# An antibody Fv against the RRM domain of yeast eIF3 subunit B

The binder covered a surface with two characters on the RRM domain of eukaryotic translation initiation factor 3 subunit B from Saccharomyces cerevisiae. A helix offered mainly aliphatic side chains, while a neighbouring loop mixed leucines with charged residues, most of them basic.

Target sequence: QYIVVNGAPVIPSAKVPVLKKALTSLFSKAGKVVNMEFPIDEATGKTKGFLFVECGSMNDAKKIIKSFHGKRLDLKHRLFLYTMKD

Starting Fv: VH: QVQLVQSGAEVKKPGSSVKVSCKASGGTFLLDTIHWVRQAPGQGLEWMGEIDILSDEIDYNQRFKGRVTITADESTSTAYMELSSLRSEDTAVYYCARRPSLMGRYALDIWGQGTLVTVSS VL: DIVMTQTPLSLSVTPGQPASISCRSSQSLKEGDDDRFLHWYLQKPGQSPQLLIYEISNRASGVPDRFSGSGSGTDFTLKISRVEAEDVGVYYCMQNFELPITFGQGTKLEIK

Co-folded model of the target and the binder:
Amino acid sequence: QYIVVNGAPVIPSAKVPVLKKALTSLFSKAGKVVNMEFPIDEATGKTKGFLFVECGSMNDAKKIIKSFHGKRLDLKHRLFLYTMKD
Amino acid sequence: QVQLVQSGAEVKKPGSSVKVSCKASGGTFLLDTIHWVRQAPGQGLEWMGEIDILSDEIDYNQRFKGRVTITADESTSTAYMELSSLRSEDTAVYYCARRPSLMGRYALDIWGQGTLVTVSS
Amino acid sequence: DIVMTQTPLSLSVTPGQPASISCRSSQSLKEGDDDRFLHWYLQKPGQSPQLLIYEISNRASGVPDRFSGSGSGTDFTLKISRVEAEDVGVYYCMQNFELPITFGQGTKLEIK
Repeated sequence: QYIVVNGAPVIPSAKVPVLKKALTSLFSKAGKVVNMEFPIDEATGKTKGFLFVECGSMNDAKKIIKSFHGKRLDLKHRLFLYTMKD
Repeated sequence: QVQLVQSGAEVKKPGSSVKVSCKASGGTFLLDTIHWVRQAPGQGLEWMGEIDILSDEIDYNQRFKGRVTITADESTSTAYMELSSLRSEDTAVYYCARRPSLMGRYALDIWGQGTLVTVSS
Repeated sequence: DIVMTQTPLSLSVTPGQPASISCRSSQSLKEGDDDRFLHWYLQKPGQSPQLLIYEISNRASGVPDRFSGSGSGTDFTLKISRVEAEDVGVYYCMQNFELPITFGQGTKLEIK
């Protein structure tokens, strides 16, 4: 039960743990989060501006998408959330 | 409790530079955005720029035309604003302020005490 | 840049009487249903600005319920139902809909 989150900040890989903890806390208010993965651009050493979220169930994924799709994370970042096919 | 503590008042000559510090405590510095706002005597508030420490993104008000440099030191939770080529009209109180954590309020909710910079011949 | 225009620029009020401050933006501060980009600050004499109302109508922590905010689009209002001596200072509206962040000119509130 995976979702893709676009529109996240592009950050150095060393700072991923801080963002992961913050986004896990944020998304968990709406649905169960099992894990998050931040793809890294090896050429820059930074994230690619999107992430994958493993949810506890399809209902958890739907709740997270409903709560956060199209919402601004901050002044410069707006989140877009989509389901993934297994 | 989140607090922002700024460096002390400065007196500067025209043409020089000033660097003001803003030390944060009691919060998650890496998730906040630190903004700089100035206020000339008897005047309103003027936004100078911001730094997003998590992404290393910095935005400046174009009115300052490259005279402002904003930096941060994550190890000391301190942001800095340096204003160069000082003029008498740069005499003002300089404030730092923060925007709270992710998906929080967009408003600048915590402000430093202000730093008076006086530019005189 | 978005220009924020406040009226009046100065206000003298008898204690216990209401006060109202208008803020108008040069363009709409609404993006679809998102209107969280207009805020009010109070700067008491000799102090830093402090957040009073965020996102049009929400009172910041510790702000008395005699303060209220309203409005949408380009027109916003801050009201004080009963002015008290501690309300003296300069009130600013602020937009952070787009950069650069801009403030209104300020409204100085004094006790008559």

All structures and binding outcomes described here were computed, not measured. Binder residues are marked HC (heavy chain) or LC (light chain) and numbered sequentially along each chain; unmarked residue numbers refer to the target.

In the starting model, HC leucines lay against the helix, and acidic residues from both chains paired with target Lys15, Arg72, Lys76 and Arg78. Each candidate was made from, and compared with, the best design so far, called the parent.

## Glutamine in place of LC Arg36

LC Arg36, in CDR-L1, only grazed target Arg72. Taken alone, the glutamine variant was predicted to bind about as tightly as the parent. Glutamine made no steady target contact, suggesting that the charge here mattered little. The parent was retained.

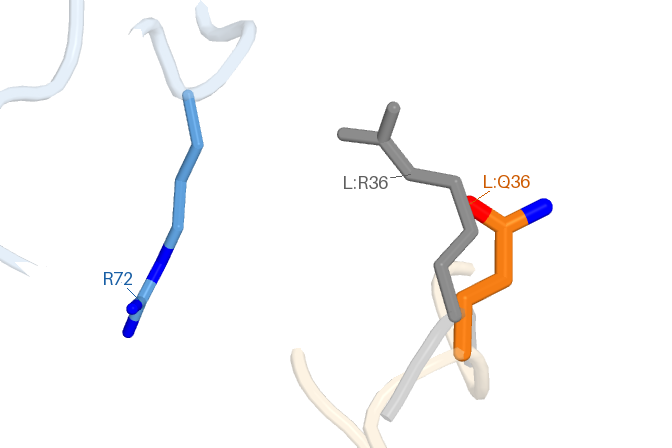
Glutamine (orange) in place of LC Arg36 (gray), with target Arg72 (blue). The close-ups each come from a single predicted structure, whose polar contacts are dashed; the discussion ignores those that don't recur across predictions.

## Tyrosine in place of HC Met103

HC Met103, in CDR-H3, lightly touched target Leu26 and Leu73. For the binder carrying tyrosine, the modelled association was on par with the parent's. The ring only brushed Leu26, apparently adding little useful packing, and methionine stayed.

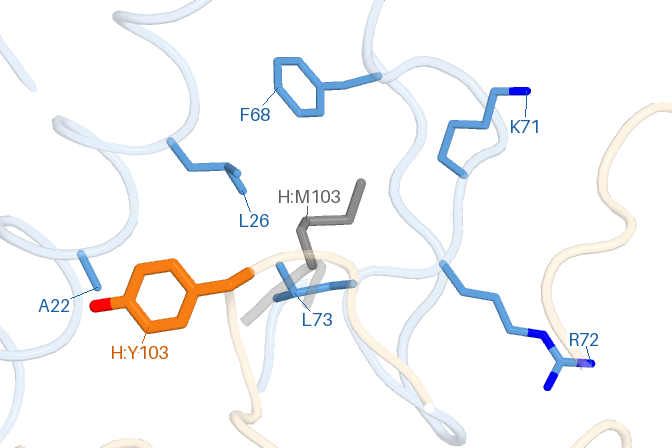
Tyrosine in place of HC Met103, with target residues including Leu26, Phe68 and Leu73.

## Leucine in place of HC Ile53

HC Ile53, in CDR-H2, made a backbone hydrogen bond to target Lys15. In the leucine variant, predicted binding was stronger, and this candidate became the parent. The hydrogen bond persisted, while HC Leu54 lost its packing against Lys15. These contacts did not explain the gain, although moving the side-chain branch away from the backbone may have eased the loop's fit.

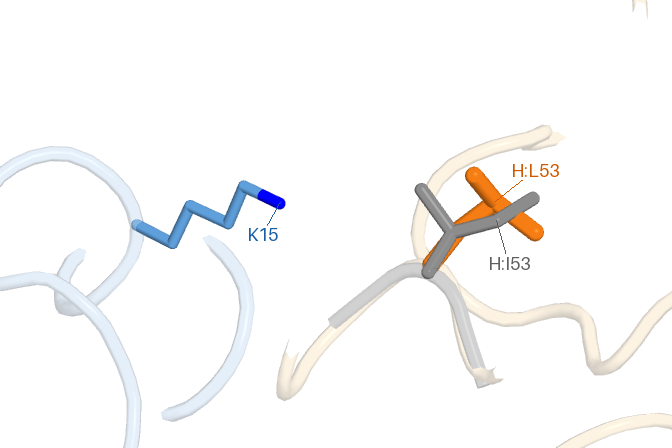
Leucine in place of HC Ile53, with target Lys15.

## Glutamine in place of HC Glu50 and isoleucine in place of HC Leu54

In CDR-H2, HC Glu50 skimmed target Lys76, and HC Leu54 rested on Ile11 and Leu19. Taken together, the replacements were expected to leave binding about as tight as before.

The glutamine grazed Leu75 and Lys76, and the isoleucine reached Ile11, Lys15, Val18 and Leu19. HC Asp59 gained packing on Lys76, while LC Phe37 lost it on Leu75. Broader contact with the helix thus brought no evident net benefit, and neither replacement was kept.

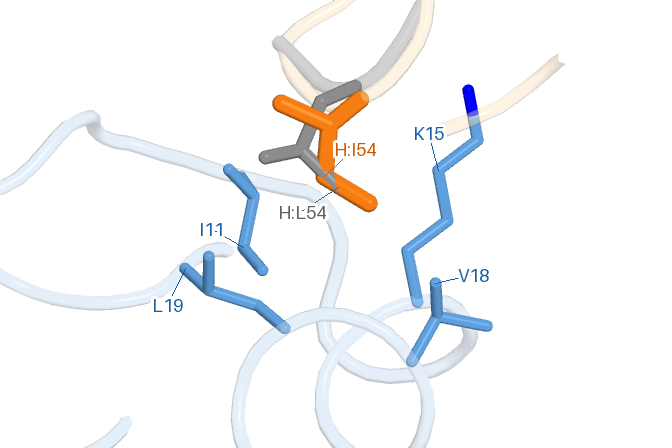
Isoleucine in place of HC Leu54, with target Ile11, Lys15, Val18 and Leu19.

## Leucine in place of HC Tyr106 and phenylalanine in place of LC Ile101

HC Tyr106, in CDR-H3, lay against target Arg72, whereas LC Ile101, in CDR-L3, had no steady contact. For the binder carrying both replacements, the computed association was strongly favored, and it became the parent.

The leucine packed against Arg72, Asp74 and Leu75, and the phenylalanine also met Leu75. LC Asp34 gained a salt bridge to Arg78, and HC Asp52 no longer sat near the like charge of Asp74, although HC Met103 lost packing on Phe68 and Leu73. Better burial of Leu75 and less repulsion plausibly helped, but neither replacement could be credited separately.

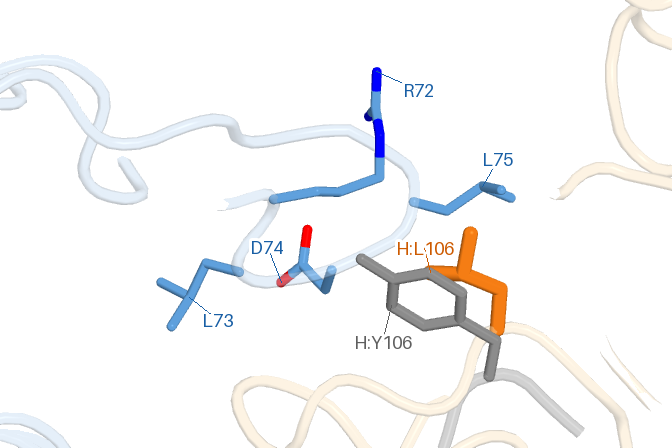
Leucine in place of HC Tyr106, with target Arg72, Leu73, Asp74 and Leu75.

## Lysine in place of LC Arg36 and tyrosine in place of LC Phe37

In CDR-L1, LC Arg36 now lay against target Arg72 despite their like charges, and LC Phe37 contacted Arg72 and Leu75. In the double variant, predicted binding was weaker than in the parent.

Lysine made no steady contact. Tyrosine kept Leu75 but exchanged packing on Arg72 for a hydrogen bond, and LC Glu31 lost its salt bridge to that arginine. The new bond probably failed to repay these losses, though neither replacement was isolated. Both were dropped.

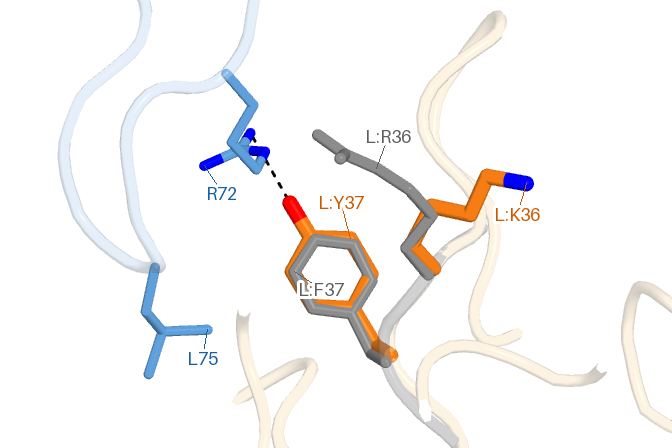
Lysine in place of LC Arg36 and tyrosine in place of LC Phe37, with target Arg72 and Leu75.

## Threonine in place of HC Ser55

HC Ser55, in CDR-H2, made glancing contact with target Val10, Ile11 and Pro12. Taken alone, the threonine variant was predicted to bind more tightly, and it became the parent.

Threonine lightly touched Pro9, Val10, Ile11 and His77, while HC Met103 regained its packing on Phe68 and Leu73. The added methyl group may have acted indirectly, adjusting how the Fv sat on the target.

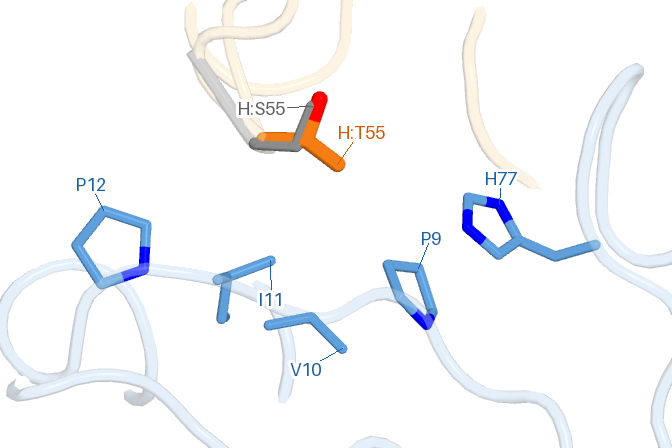
Threonine in place of HC Ser55, with target Pro9, Val10, Ile11, Pro12 and His77.

## Tryptophan in place of HC Asp32

HC Asp32, in CDR-H1, had no lasting target contact. For the binder carrying tryptophan, the predicted association was level with the parent's. The large ring found no partner either, which probably explained the indifference, and it was not kept.

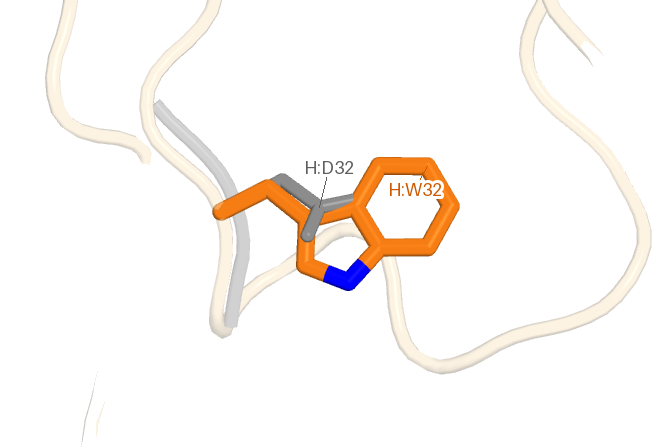
Tryptophan in place of HC Asp32, with no target residue close enough to show.

## Glycine in place of HC Ser101

HC Ser101, in CDR-H3, brushed target Leu73 and Asp74. In the glycine variant, modelled binding was about as strong as in the parent. Glycine grazed only Leu73, while HC Leu31 gained packing on Ala22, and HC Met103 on Lys71 and Arg72. The hydroxyl seemed dispensable, but with no advantage to glycine, serine stayed.

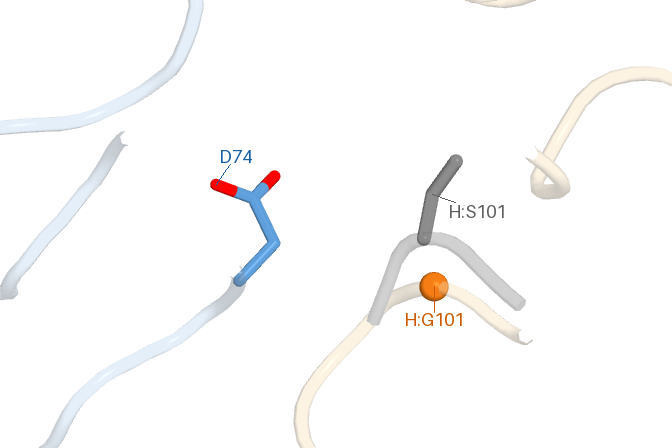
Glycine in place of HC Ser101, with target Asp74.

## Lysine in place of HC Arg99

HC Arg99, in CDR-H3, rested against target Leu75. Taken alone, the lysine variant was predicted to bind far less tightly and was set aside.

Lysine still met Leu75 and HC Leu31 gained contact with Ala22, but HC Asp52 again approached Asp74. Arginine's broad guanidinium group may have organized this acidic neighbourhood in a way that lysine, despite its equal charge, could not.

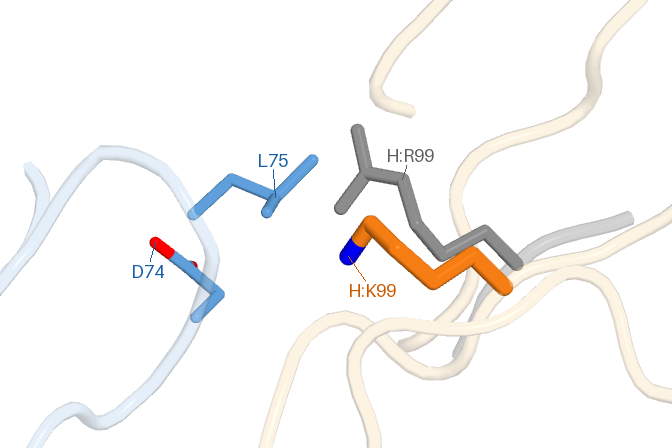
Lysine in place of HC Arg99, with target Asp74 and Leu75.

## Asparagine in place of HC Ser101

The parent's HC Ser101 lay at the fringe of target Leu73 and Asp74. For the binder carrying asparagine, the computed association was on par with the parent's. Asparagine kept both faint contacts, and HC Leu31 gained packing on Ala22. As with glycine, the position appeared tolerant, and the parent stood.

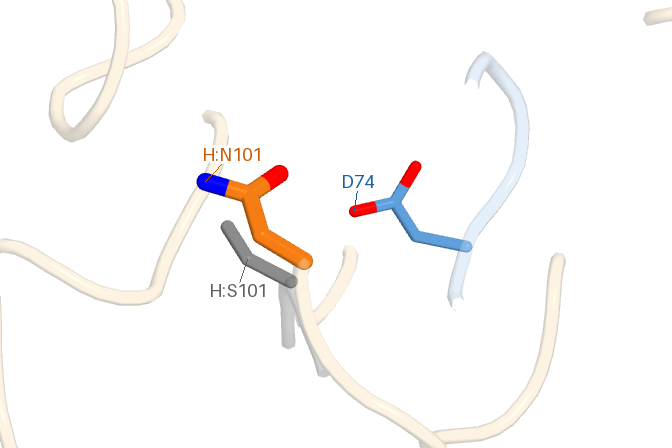
Asparagine in place of HC Ser101, with target Asp74.

## Glutamate in place of LC Arg36

LC Arg36 still pressed against the similarly charged target Arg72. In the glutamate variant, predicted binding was about as strong as in the parent, which was retained. Glutamate formed a salt bridge with Arg72, perhaps adding little because the LC already supplied acidic partners and exposed ion pairs compete with water.

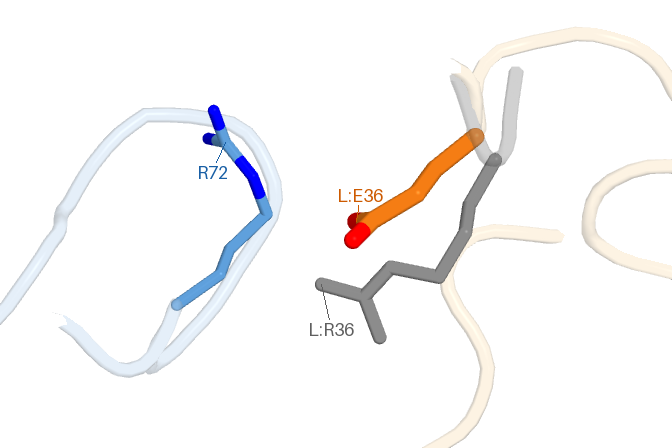
Glutamate in place of LC Arg36, with target Arg72.

## Isoleucine in place of HC Leu53

This replacement restored the starting residue where HC Leu53 made a backbone hydrogen bond to target Lys15. Taken alone, the isoleucine variant was expected to bind far less tightly, so leucine stayed.

The hydrogen bond survived, but HC Leu54 lost its packing on Pro9, and HC Asp52 came near Asp74. Leucine had now been preferred in two backgrounds, suggesting that side-chain shape here positioned its CDR-H2 neighbours.

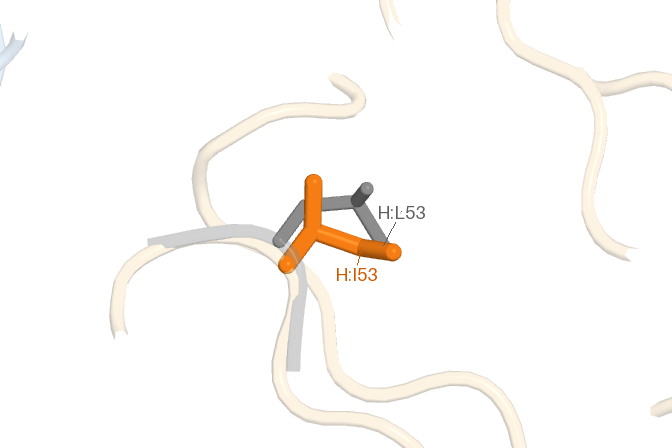
Isoleucine in place of HC Leu53, with no target residue close enough to show.

## Phenylalanine in place of HC Thr28

HC Thr28, in CDR-H1, only just reached target Val18. For the binder carrying phenylalanine, the modelled association was strongly disfavored, and the parent was kept.

The ring made no steady contact. HC Leu31 gained packing on Ala22, but HC Leu102 lost Leu19, LC Arg36 stopped packing on Arg72, and HC Asp52 approached Asp74. Bulk at the rim may have shifted the whole interface.

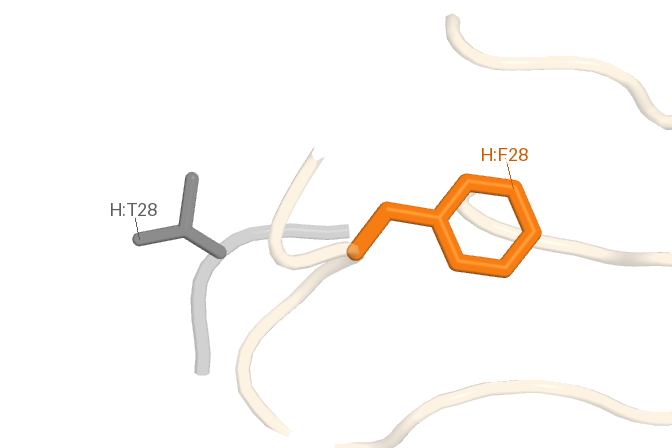
Phenylalanine in place of HC Thr28, with the old binder laid onto the new pose and no target residue close enough to show.

## Proline in place of HC Leu106

HC Leu106 lay across target Arg72, Asp74 and Leu75. In the proline variant, computed binding was weaker than in the parent. Proline held no steady contact, and LC Arg36 lost its packing on Arg72. The compact ring probably lacked leucine's reach and may have constrained CDR-H3. It was not carried forward.

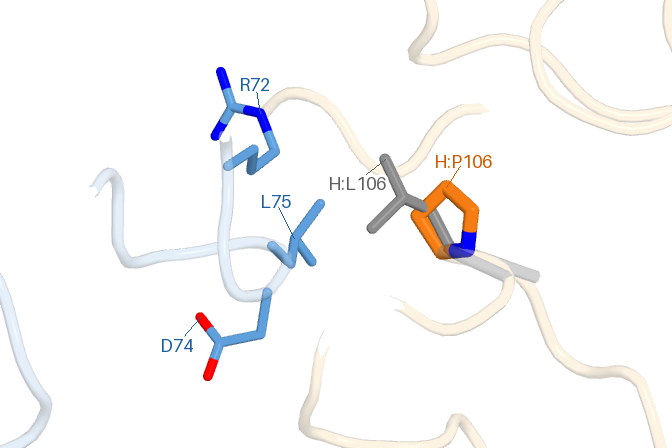
Proline in place of HC Leu106, with target Arg72, Asp74 and Leu75.

## Tyrosine in place of HC Leu53 and aspartate in place of HC Leu106

HC Leu53 made its backbone hydrogen bond to target Lys15, while HC Leu106 covered Arg72, Asp74 and Leu75. Taken together, the replacements were predicted to weaken binding greatly, and neither was kept.

Tyrosine preserved the bond to Lys15. Aspartate lost Arg72 but packed against Asp74 and Leu75, hydrogen bonding to the latter's backbone. A carboxylate beside Asp74 may have been costly, as may a bulky ring in CDR-H2; their effects could not be separated.

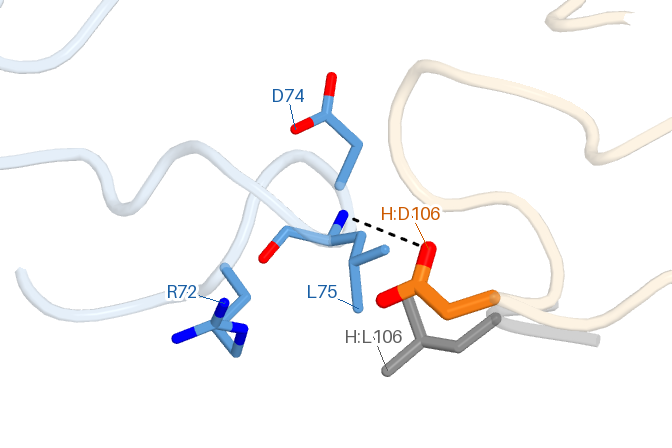
Aspartate in place of HC Leu106, with target Arg72, Asp74 and Leu75.

## The resulting design and the target's preferences

Best design: VH: QVQLVQSGAEVKKPGSSVKVSCKASGGTFLLDTIHWVRQAPGQGLEWMGEIDLLTDEIDYNQRFKGRVTITADESTSTAYMELSSLRSEDTAVYYCARRPSLMGRLALDIWGQGTLVTVSS VL: DIVMTQTPLSLSVTPGQPASISCRSSQSLKEGDDDRFLHWYLQKPGQSPQLLIYEISNRASGVPDRFSGSGSGTDFTLKISRVEAEDVGVYYCMQNFELPFTFGQGTKLEIK

This Fv carried leucine in place of HC Ile53, threonine in place of HC Ser55, leucine in place of HC Tyr106 and phenylalanine in place of LC Ile101. It was predicted to bind far better than the start, with a confidently modelled interface.

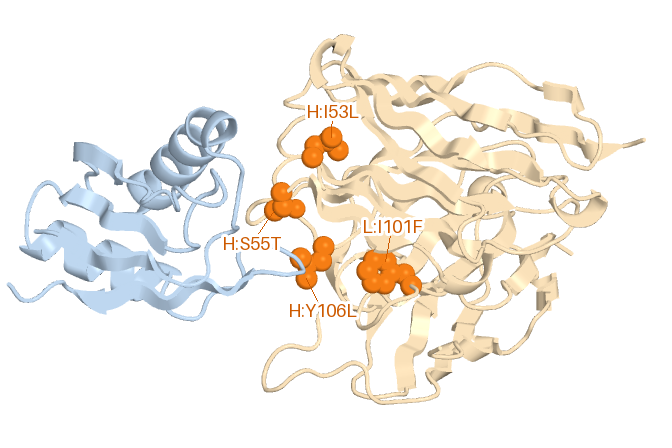
The final complex, with the target pale blue, the binder pale orange and side chains that differ from the start as orange spheres.

The predictions favored nonpolar packing bordered by acidic side chains. HC Leu30, HC Leu31 and HC Leu102 covered the helix, HC Leu54 met Pro9 and Ile11, and HC Met103 reached Leu26, Phe68 and Leu73. Target Leu75 was surrounded by HC Arg99, HC Leu106, LC Phe37, LC Asn96 and LC Phe101. Salt bridges joined HC Asp56 and HC Glu74 to Lys15, HC Glu57 and HC Asp59 to Lys76, LC Glu31 to Arg72, and LC Asp34 to Arg72 and Arg78, although these acids were never varied.

Single replacements supported leucine at HC positions 53 and 106, threonine at HC 55 and arginine at HC 99. Support for phenylalanine at LC 37 and LC 101 came only from paired changes. HC positions 32, 101 and 103 and LC position 36 tolerated the single replacements tried.

The predictions disfavored phenylalanine at HC 28, proline at HC 106, and even the conservative choices of isoleucine at HC 53 and lysine at HC 99. They also tended to favor keeping HC Asp52 away from target Asp74, since their approach accompanied several of the largest losses.